Q: The target is a DUF1830 domain-containing protein from Microcystis.

Target sequence: MSKATVNQAIINCVYVNRTEKTAILKIDFMGQWLERVVEPGEDFCFKAPEGGHLDIFTYEMAAMILEHRIPCRELAI

Starting minibinder: GPPISFQRFYNYAYRAEPGALMAMPSSRRLRFLERLYERLQARRISAADADAIMAAPGGRRAFRRLLRELAQ

Structure prediction before any mutation:
């Protein structure tokens, strides 16, 4: 159905966690689910297709909450 | 014009100073760049201004120079 992500350019990205909470980053990269934990004040460098999105979760009272969904183009370096 | 987002400012700083700045402990780097970001906003440097700097030839060096000026 969607093969567009297979043909997209791969970009280098950086995300920085400005919050005081542990962030759980999830990205759907060509059918693979990349997941990384980023502590407060840390950054994380990753590769993504141009059309990708980064999902950022935190925990709130033991529930995982989606805080943001960011187009990876906005995180490019 | 509208201000640059902190995340975009951070990404530009990463491009401009990938060595020395990024060698700092990450929490110290974040606090330092937050201070520079506040000073950037105080000078009313817009997102378009920052984008223009980075798009020009030698933009990474020019942005590094801007960071140094903000740090003074």
């Amino acid at each position: 159905m969607s093969k567009a992500t297979v043909n997209q350019a791969i970009i280098n990205c950086v995300y920085v966690n400005r919050t005081e909470k542990t962030a759980i980053l999830k990205i759907d990269f060509m059918g693979q689910w990349l997941e990384r934990v980023v502590e407060p004040g840390e950054d994380f460098c990753f590769k993504a297709p141009e059309g990708g999105h980064l999902d950022i979760f935190t925990y709130e009272m033991a529930a995982m909450i989606l805080e943001h969904r960011i187009p990876c183009r906005e995180l490019a370096i | 014009g509208p201000p640059i987002s902190f995340q975009r400012f951070y990404n530009y700083a990463y491009r401009a100073e990938p060595g020395a700045l990024m060698a700092m402990p990450s929490s110290r780097r974040l606090r330092f760049l937050e201070r520079l970001y506040e000073r950037l906003q105080a000078r009313r440097i817009s997102a378009a201004d920052a984008d223009a700097i980075m798009a020009a030839p030698g933009g990474r060096r020019a942005f590094r120079r801007l960071l140094r000026e903000l740090a003074q």

A: Every complex discussed here is a computed model, and every binding outcome is a prediction rather than a measurement.

Q: Does a binder with Y14L and R28E hold on to the target more tightly than the starting design?

A: Seemingly yes, by a large predicted margin, and it becomes the parent sequence on which further mutations are made. In the binder's first helix, Y14 lies against target V14, C45 and I77, while L14 keeps only V14 and I77. Position 28, in the third helix, makes no lasting contact as arginine or glutamate. Leucine may fit this nonpolar patch better, though this design alone cannot separate the mutations.

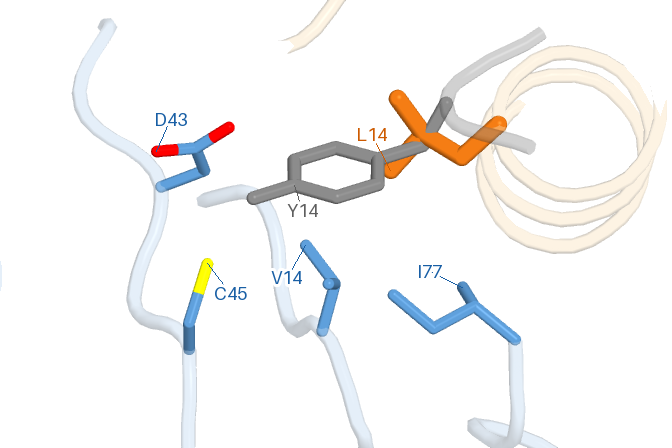
Y14L beside target V14, D43, C45 and I77, with the old side chain gray, the new one orange and target residues blue. In every panel, a dashed line is a polar contact in that particular model; only those that persist from model to model count as bonds in the text.

Q: True or false: the Q7N design binds less tightly than the parent sequence.

A: True, it is predicted to bind far less tightly, so Q7 stays. This first-helix glutamine hydrogen-bonds to the backbone of target V14 and V16 and rests against Y15 and L75. With asparagine, the binder cannot be placed reliably. An amide on a side chain one carbon shorter may fail to reach the target's strand.

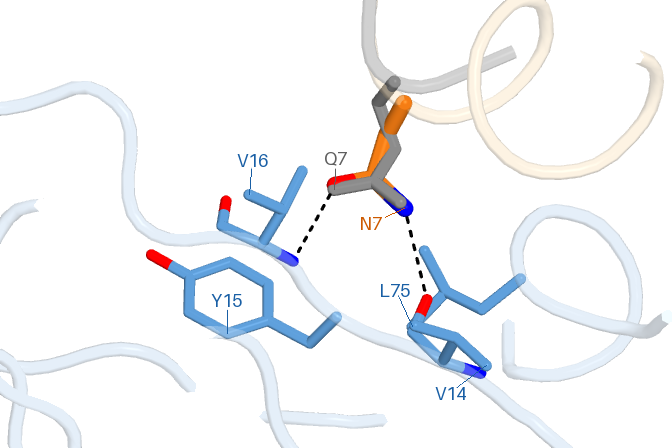
Q7N beside target V14, Y15, V16 and L75.

Q: Is binding gained or reduced with L14Y?

A: Predicted binding is greatly reduced, and L14 stays. Tyrosine regains target C45 and hydrogen-bonds to D43, but binder Q7 loses target Y15, and binder N11 loses a hydrogen bond to the target's V14 backbone. The larger ring may unsettle its neighbors along the helix. Since E28 remains, this comparison isolates the value of leucine.

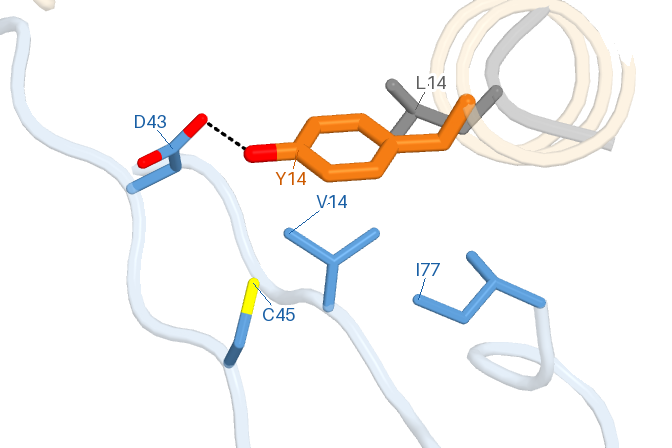
L14Y with target V14, D43, C45 and I77.

Q: Do R29W and L30M give a tighter hold?

A: Seemingly not; the modeled grip loosens, and neither is kept. In the third helix, tryptophan gives up R29's salt bridge to target D43 and finds no steady partner. M30 adds target V16 and R18 to L30's contact with G41. Binder S26 and S27 gain hydrogen bonds to that glycine's backbone, while binder R15 loses its bond to target A76. The lost charge pair may outweigh the additions.

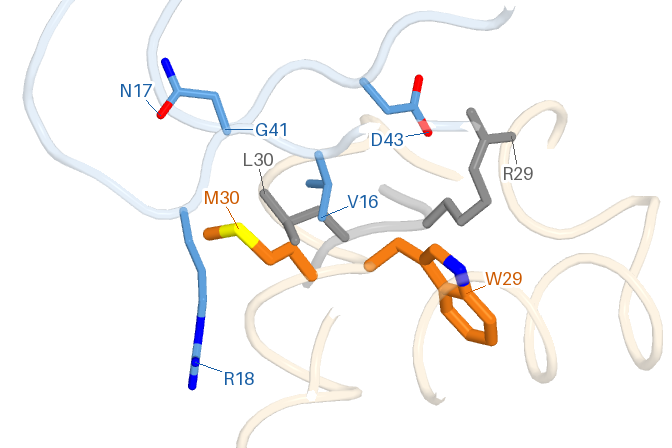
R29W and L30M near target V16, R18, G41 and D43.

Q: True or false: F6W with Q7I weakens binding.

A: True, predicted binding is far weaker, and both are dropped. In the parent sequence, first-helix F6 sits against target V16 and R18, and binder Q7 bonds to the target's backbone. The new design has no dependable modeled position. Isoleucine's side chain cannot form those hydrogen bonds, a plausible cause, but tryptophan's bulk could also contribute.

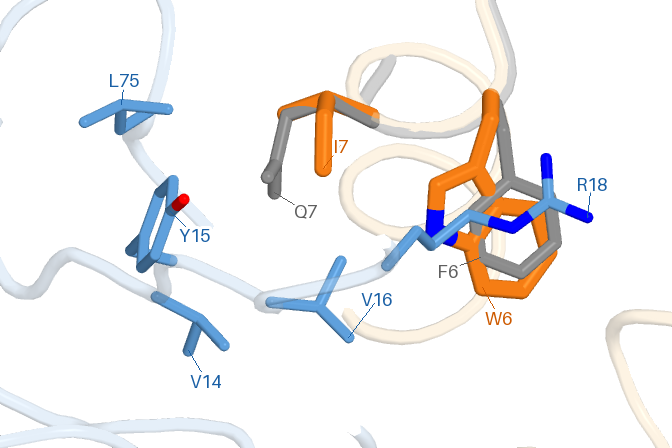
F6W and Q7I laid onto the parent's pose, near target V14, Y15, V16, R18 and L75.

Q: Is binding gained or reduced with L30V?

A: Gained, the prediction says, and V30 joins the parent sequence. Leucine touches only target G41, whereas valine meets V16, G41 and E42. Binder M22 also reaches target C45, and binder S26 hydrogen-bonds to the backbone and side chain of target D43, although binder N11 loses its bond to target V14. The shorter, branched side chain may let the third helix settle closer to the strands.

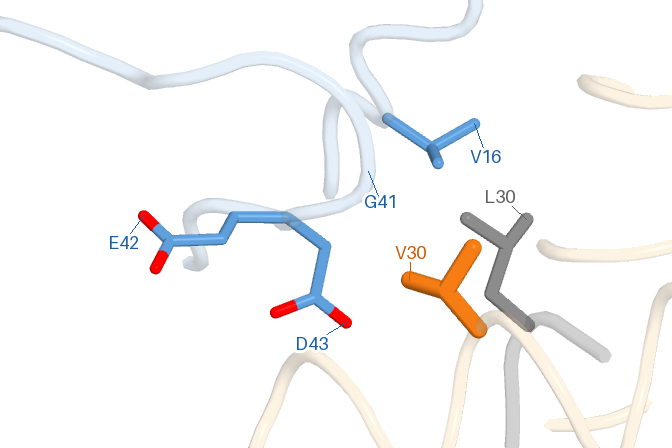
L30V among target V16, G41, E42 and D43.

Q: Does the design with F6V and E34W grip more tightly?

A: Seemingly not; its predicted grip is far looser, so neither carries forward. V6 keeps target R18 but loses V16. In the third helix, W34 merely leans on target R18, where E34 forms a salt bridge. Binder N11 also loses its hydrogen bond to target L75. Leaving the arginine without its acidic partner may be costly, but that effect is not isolated.

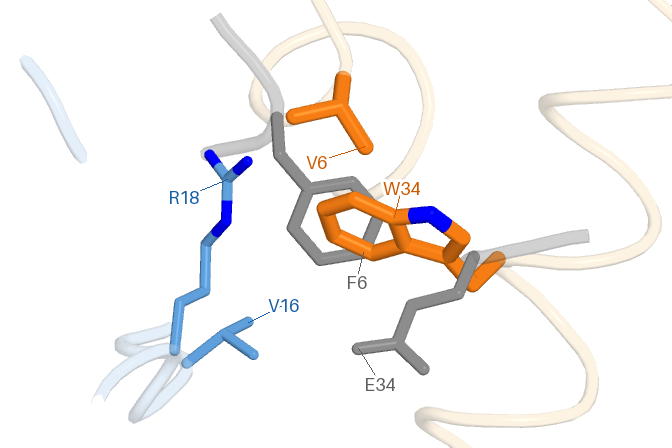
F6V and E34W beside target V16 and R18.

Q: True or false: the design with M22A and R29V binds less tightly.

A: True, far less tightly in the prediction, and the parent sequence stands. Second-helix M22 loses its contact with target C45 on becoming alanine, and V29 cannot replace the salt bridge to target D43. Binder N11, L14 and R15 also lose contacts with the target's L75, I77 and A76, respectively. Both designs so far lacking R29 fare worse, suggesting that its charge matters, though each carries another mutation.

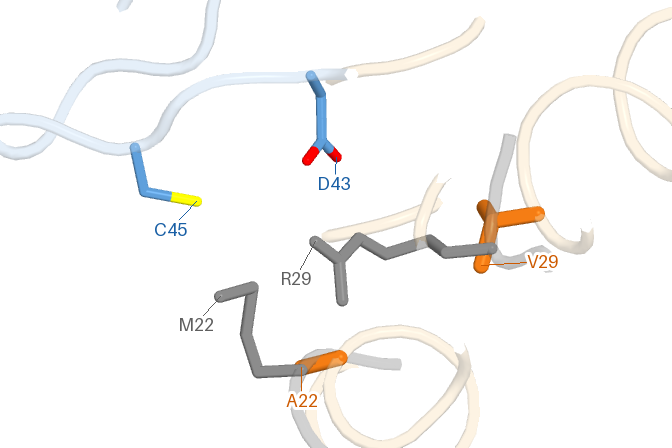
M22A and R29V with target D43 and C45.

Q: Is binding gained or reduced with M22L?

A: Neither; predicted binding is about unchanged, and M22 stays. Leucine only grazes target C45, where methionine makes fuller contact, so close packing here seems to contribute little.

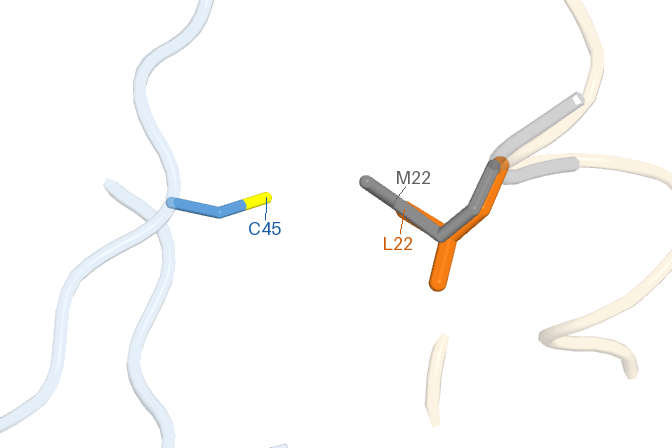
M22L next to target C45.

Q: Do Y10I, N11S and Y37Q together tighten the hold?

A: Seemingly yes; the modeled hold is tighter, and all three enter the parent sequence. In the first helix, I10 keeps tyrosine's packing against target V14 and V16 but gives up contact with D43, hydrogen bond included. N11's bonds to the backbone of target E74 and L75 give way to one from S11 to the backbone of target A76, with packing on I77 preserved. Third-helix Y37 only brushes target R18, and Q37 has no steady partner. Elsewhere, binder S26 gains target E42, while binder Q7 and R15 each lose a hydrogen bond. With fewer hydrogen bonds overall, the contacts do not readily explain the gain; smaller side chains may simply fit better.

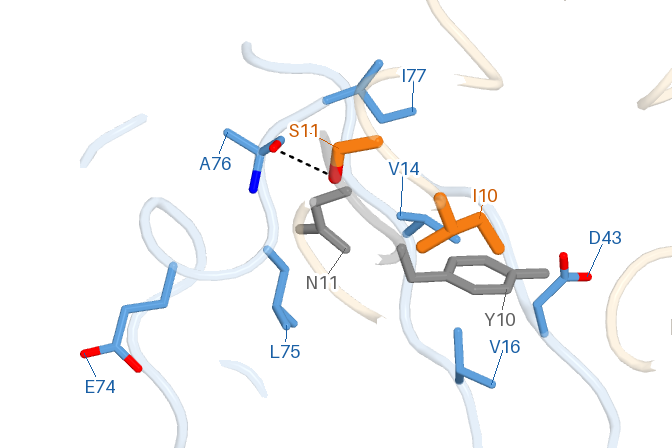
Y10I and N11S with target V14, V16, D43 and E74 through I77.

Q: True or false: I10F with V30M binds less tightly than the parent sequence.

A: True, computed binding is far weaker, and both are discarded. F10 adds target D43 to isoleucine's contacts. M30 keeps target V16 and G41 but loses E42 and D43, and binder S11 slips off target I77. Both replacements are larger, so they may prop the surfaces apart.

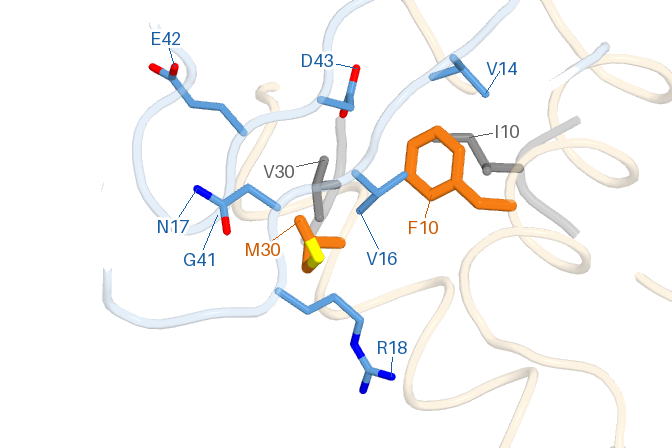
I10F and V30M near target V14, V16, G41, E42 and D43.

Q: Is binding gained or reduced with Q7Y, R15I and S27R?

A: Sharply reduced, by prediction, so none is kept. In the parent sequence, Q7 bonds to the backbone of target V14, first-helix R15 rests on target I77, and third-helix S27 skims target G41 and E42. The new complex is too uncertain to read contacts from. Losing the glutamine is a likely factor, given Q7N.

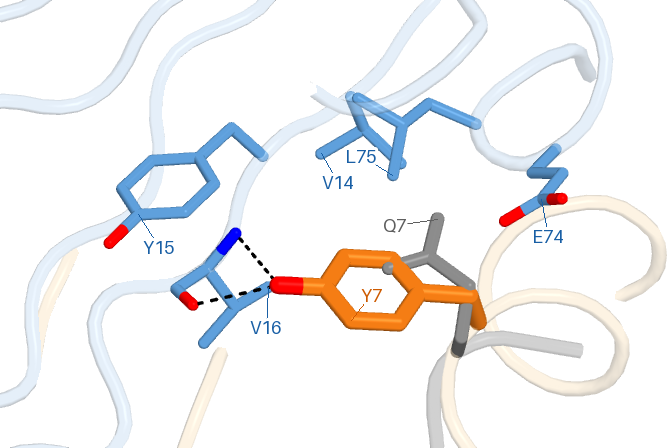
Q7Y beside target V14, Y15, V16, E74 and L75.

Q: Does the design with F6A and S11I hold on more tightly?

A: Seemingly not; its predicted grip stays similar, and the parent sequence is unchanged. A6 keeps target R18 but loses V16, while I11 trades serine's contacts with target A76 and I77 for packing against L75. Binder Q7 gains packing and a backbone hydrogen bond at target V16, which may compensate. Neither F6 nor S11 appears indispensable, at least in this combination.

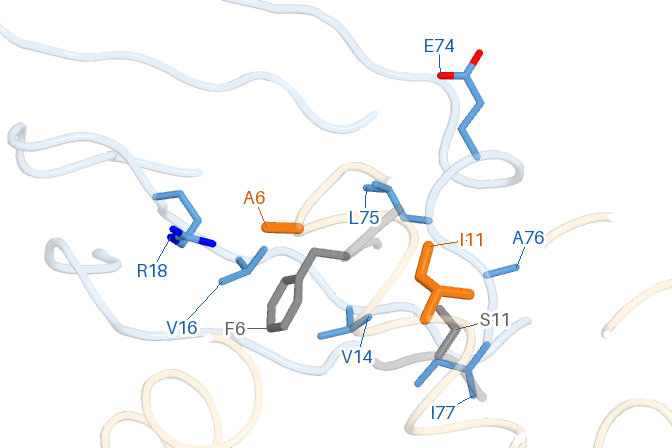
F6A and S11I with target V16, R18, L75, A76 and I77.

Q: True or false: combining Q7S, V30T and E34H weakens binding.

A: True, it is expected to be far weaker, and all three are dropped. No trustworthy binding arrangement emerges. Serine may be too short for Q7's bond to target V14, threonine puts a hydroxyl where V30 meets target V16, and histidine lacks the negative charge that pairs E34 with target R18. Any of these could contribute.

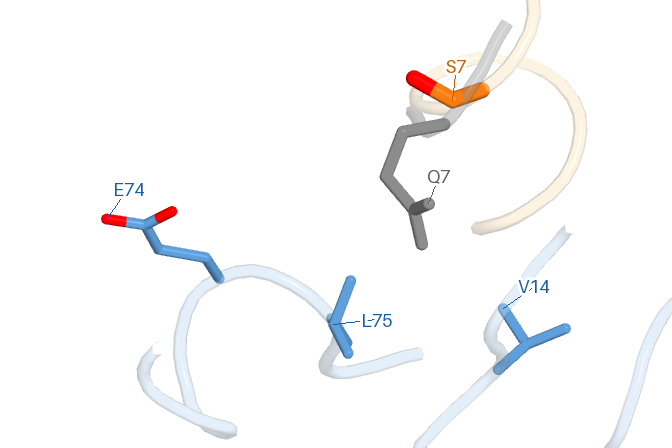
Q7S laid onto the parent's pose, near target V14, E74 and L75.

Q: Is binding gained or reduced with I10Y, V30L and R44G?

A: Greatly reduced in the prediction, so none carries forward. Y10 recovers its hydrogen bond to target D43, but L30 touches only target G41, losing V16, E42 and D43. Binder Q7 shifts its backbone bond from target V14 to V16, and binder S11 shifts from target A76 to L75 and loses I77. The binder's loop position 44 has no steady contact either way. The bulkier pair seems to change how the first helix sits.

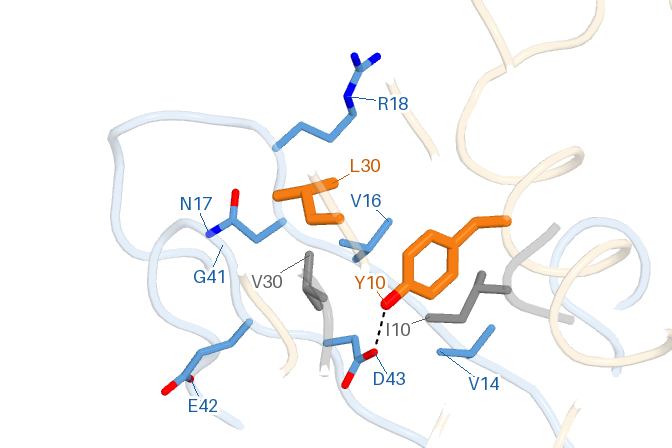
I10Y and V30L among target V14, V16, G41, E42 and D43.

Q: Do I10Y and S11N give a tighter grip?

A: Seemingly not; the modeled grip loosens greatly, and I10 and S11 stay. Y10 again adds a hydrogen bond to target D43, while N11 keeps the bond to target A76 but packs there instead of on I77. Because Q37 is still present, the earlier gain probably comes from I10, S11 or both.

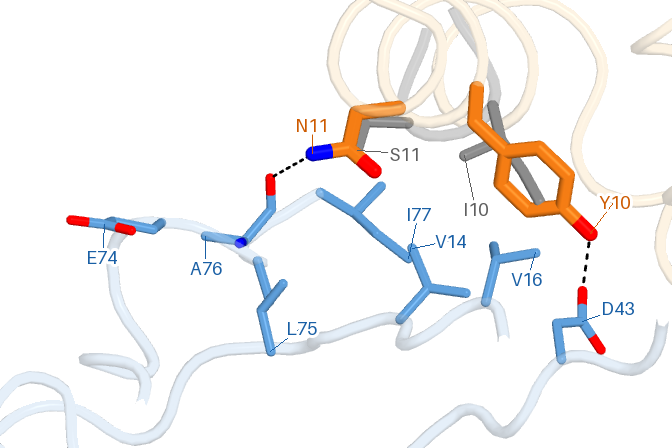
I10Y and S11N with target V14, V16, D43, A76 and I77.

Q: True or false: the design with I10K, R15E and R29K binds less tightly.

A: True, its predicted binding is far weaker, and it is set aside. Its position on the target is unresolved, so new contacts are unknown. Lysine would bring a charge to where I10 covers target V14 and V16. E15 reverses the charge of the side chain lying on target I77, and K29, though still positive, may pair less well with target D43.

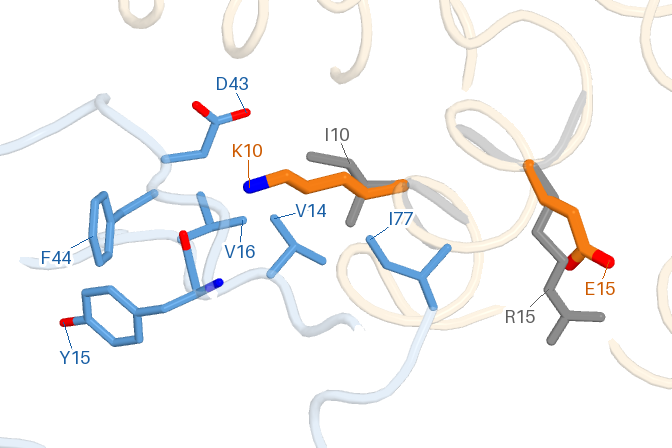
I10K and R15E laid onto the parent's pose, near target V14, V16, D43 and I77.

Q: Is binding gained or reduced with F6M and S27F?

A: Predicted binding is much reduced, and neither is kept. M6 retains target R18 but loses V16, while F27 presses on target G41, which serine hardly reaches. The F6A design loses the same contact without harm, so these contacts do not fully explain the drop.

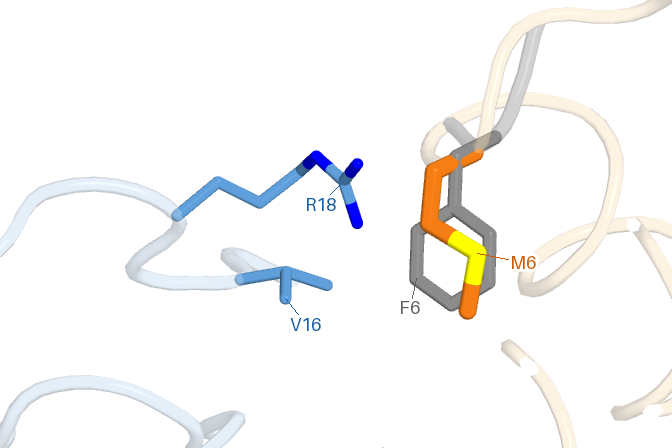
F6M beside target V16 and R18.

Q: Which design comes out best overall?

A: The one carrying Y10I, N11S, Y14L, R28E, L30V and Y37Q. It is predicted to bind far better than the start, with a confidently modeled interface.

Its sequence: GPPISFQRFISYALRAEPGALMAMPSSERVRFLERLQERLQARRISAADADAIMAAPGGRRAFRRLLRELAQ

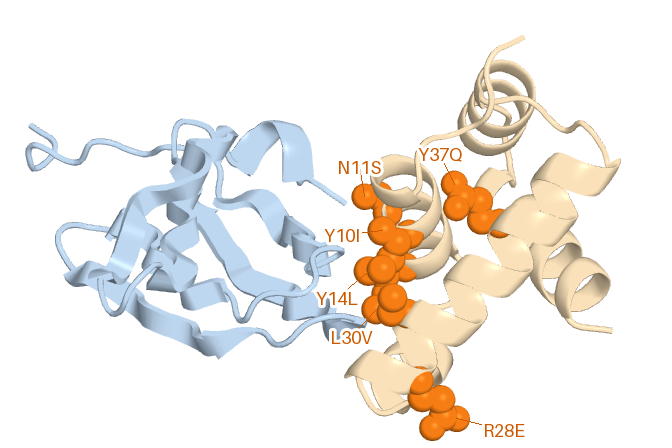
The whole final complex, with the target pale blue, the binder pale orange and side chains that differ from the start as orange spheres.

Q: What does this target want from a binder?

A: The predictions favor compact nonpolar side chains against its strands: binder L14 on target V14 and I77, binder V30 on target V16 and G41 through D43, and binder I10 on target V14 and V16. Single mutations support L14 and V30, while I10 is supported only in combination, notably with S11.

They also favor glutamine at binder position 7, hydrogen-bonding to the target's backbone; even asparagine fares far worse. Binder R29 and E34 supply opposite charges for target D43 and R18 and seem worth keeping, although neither is changed alone. Binder position 22 accepts leucine, and positions 6 and 11 tolerate alanine and isoleucine together, though other designs altering F6 fare far worse.

The predictions argue against replacing Q7, breaking the salt bridges, placing aromatic rings at binder positions 10 or 14, or lengthening the side chain at 30, even when a larger residue offers an extra contact.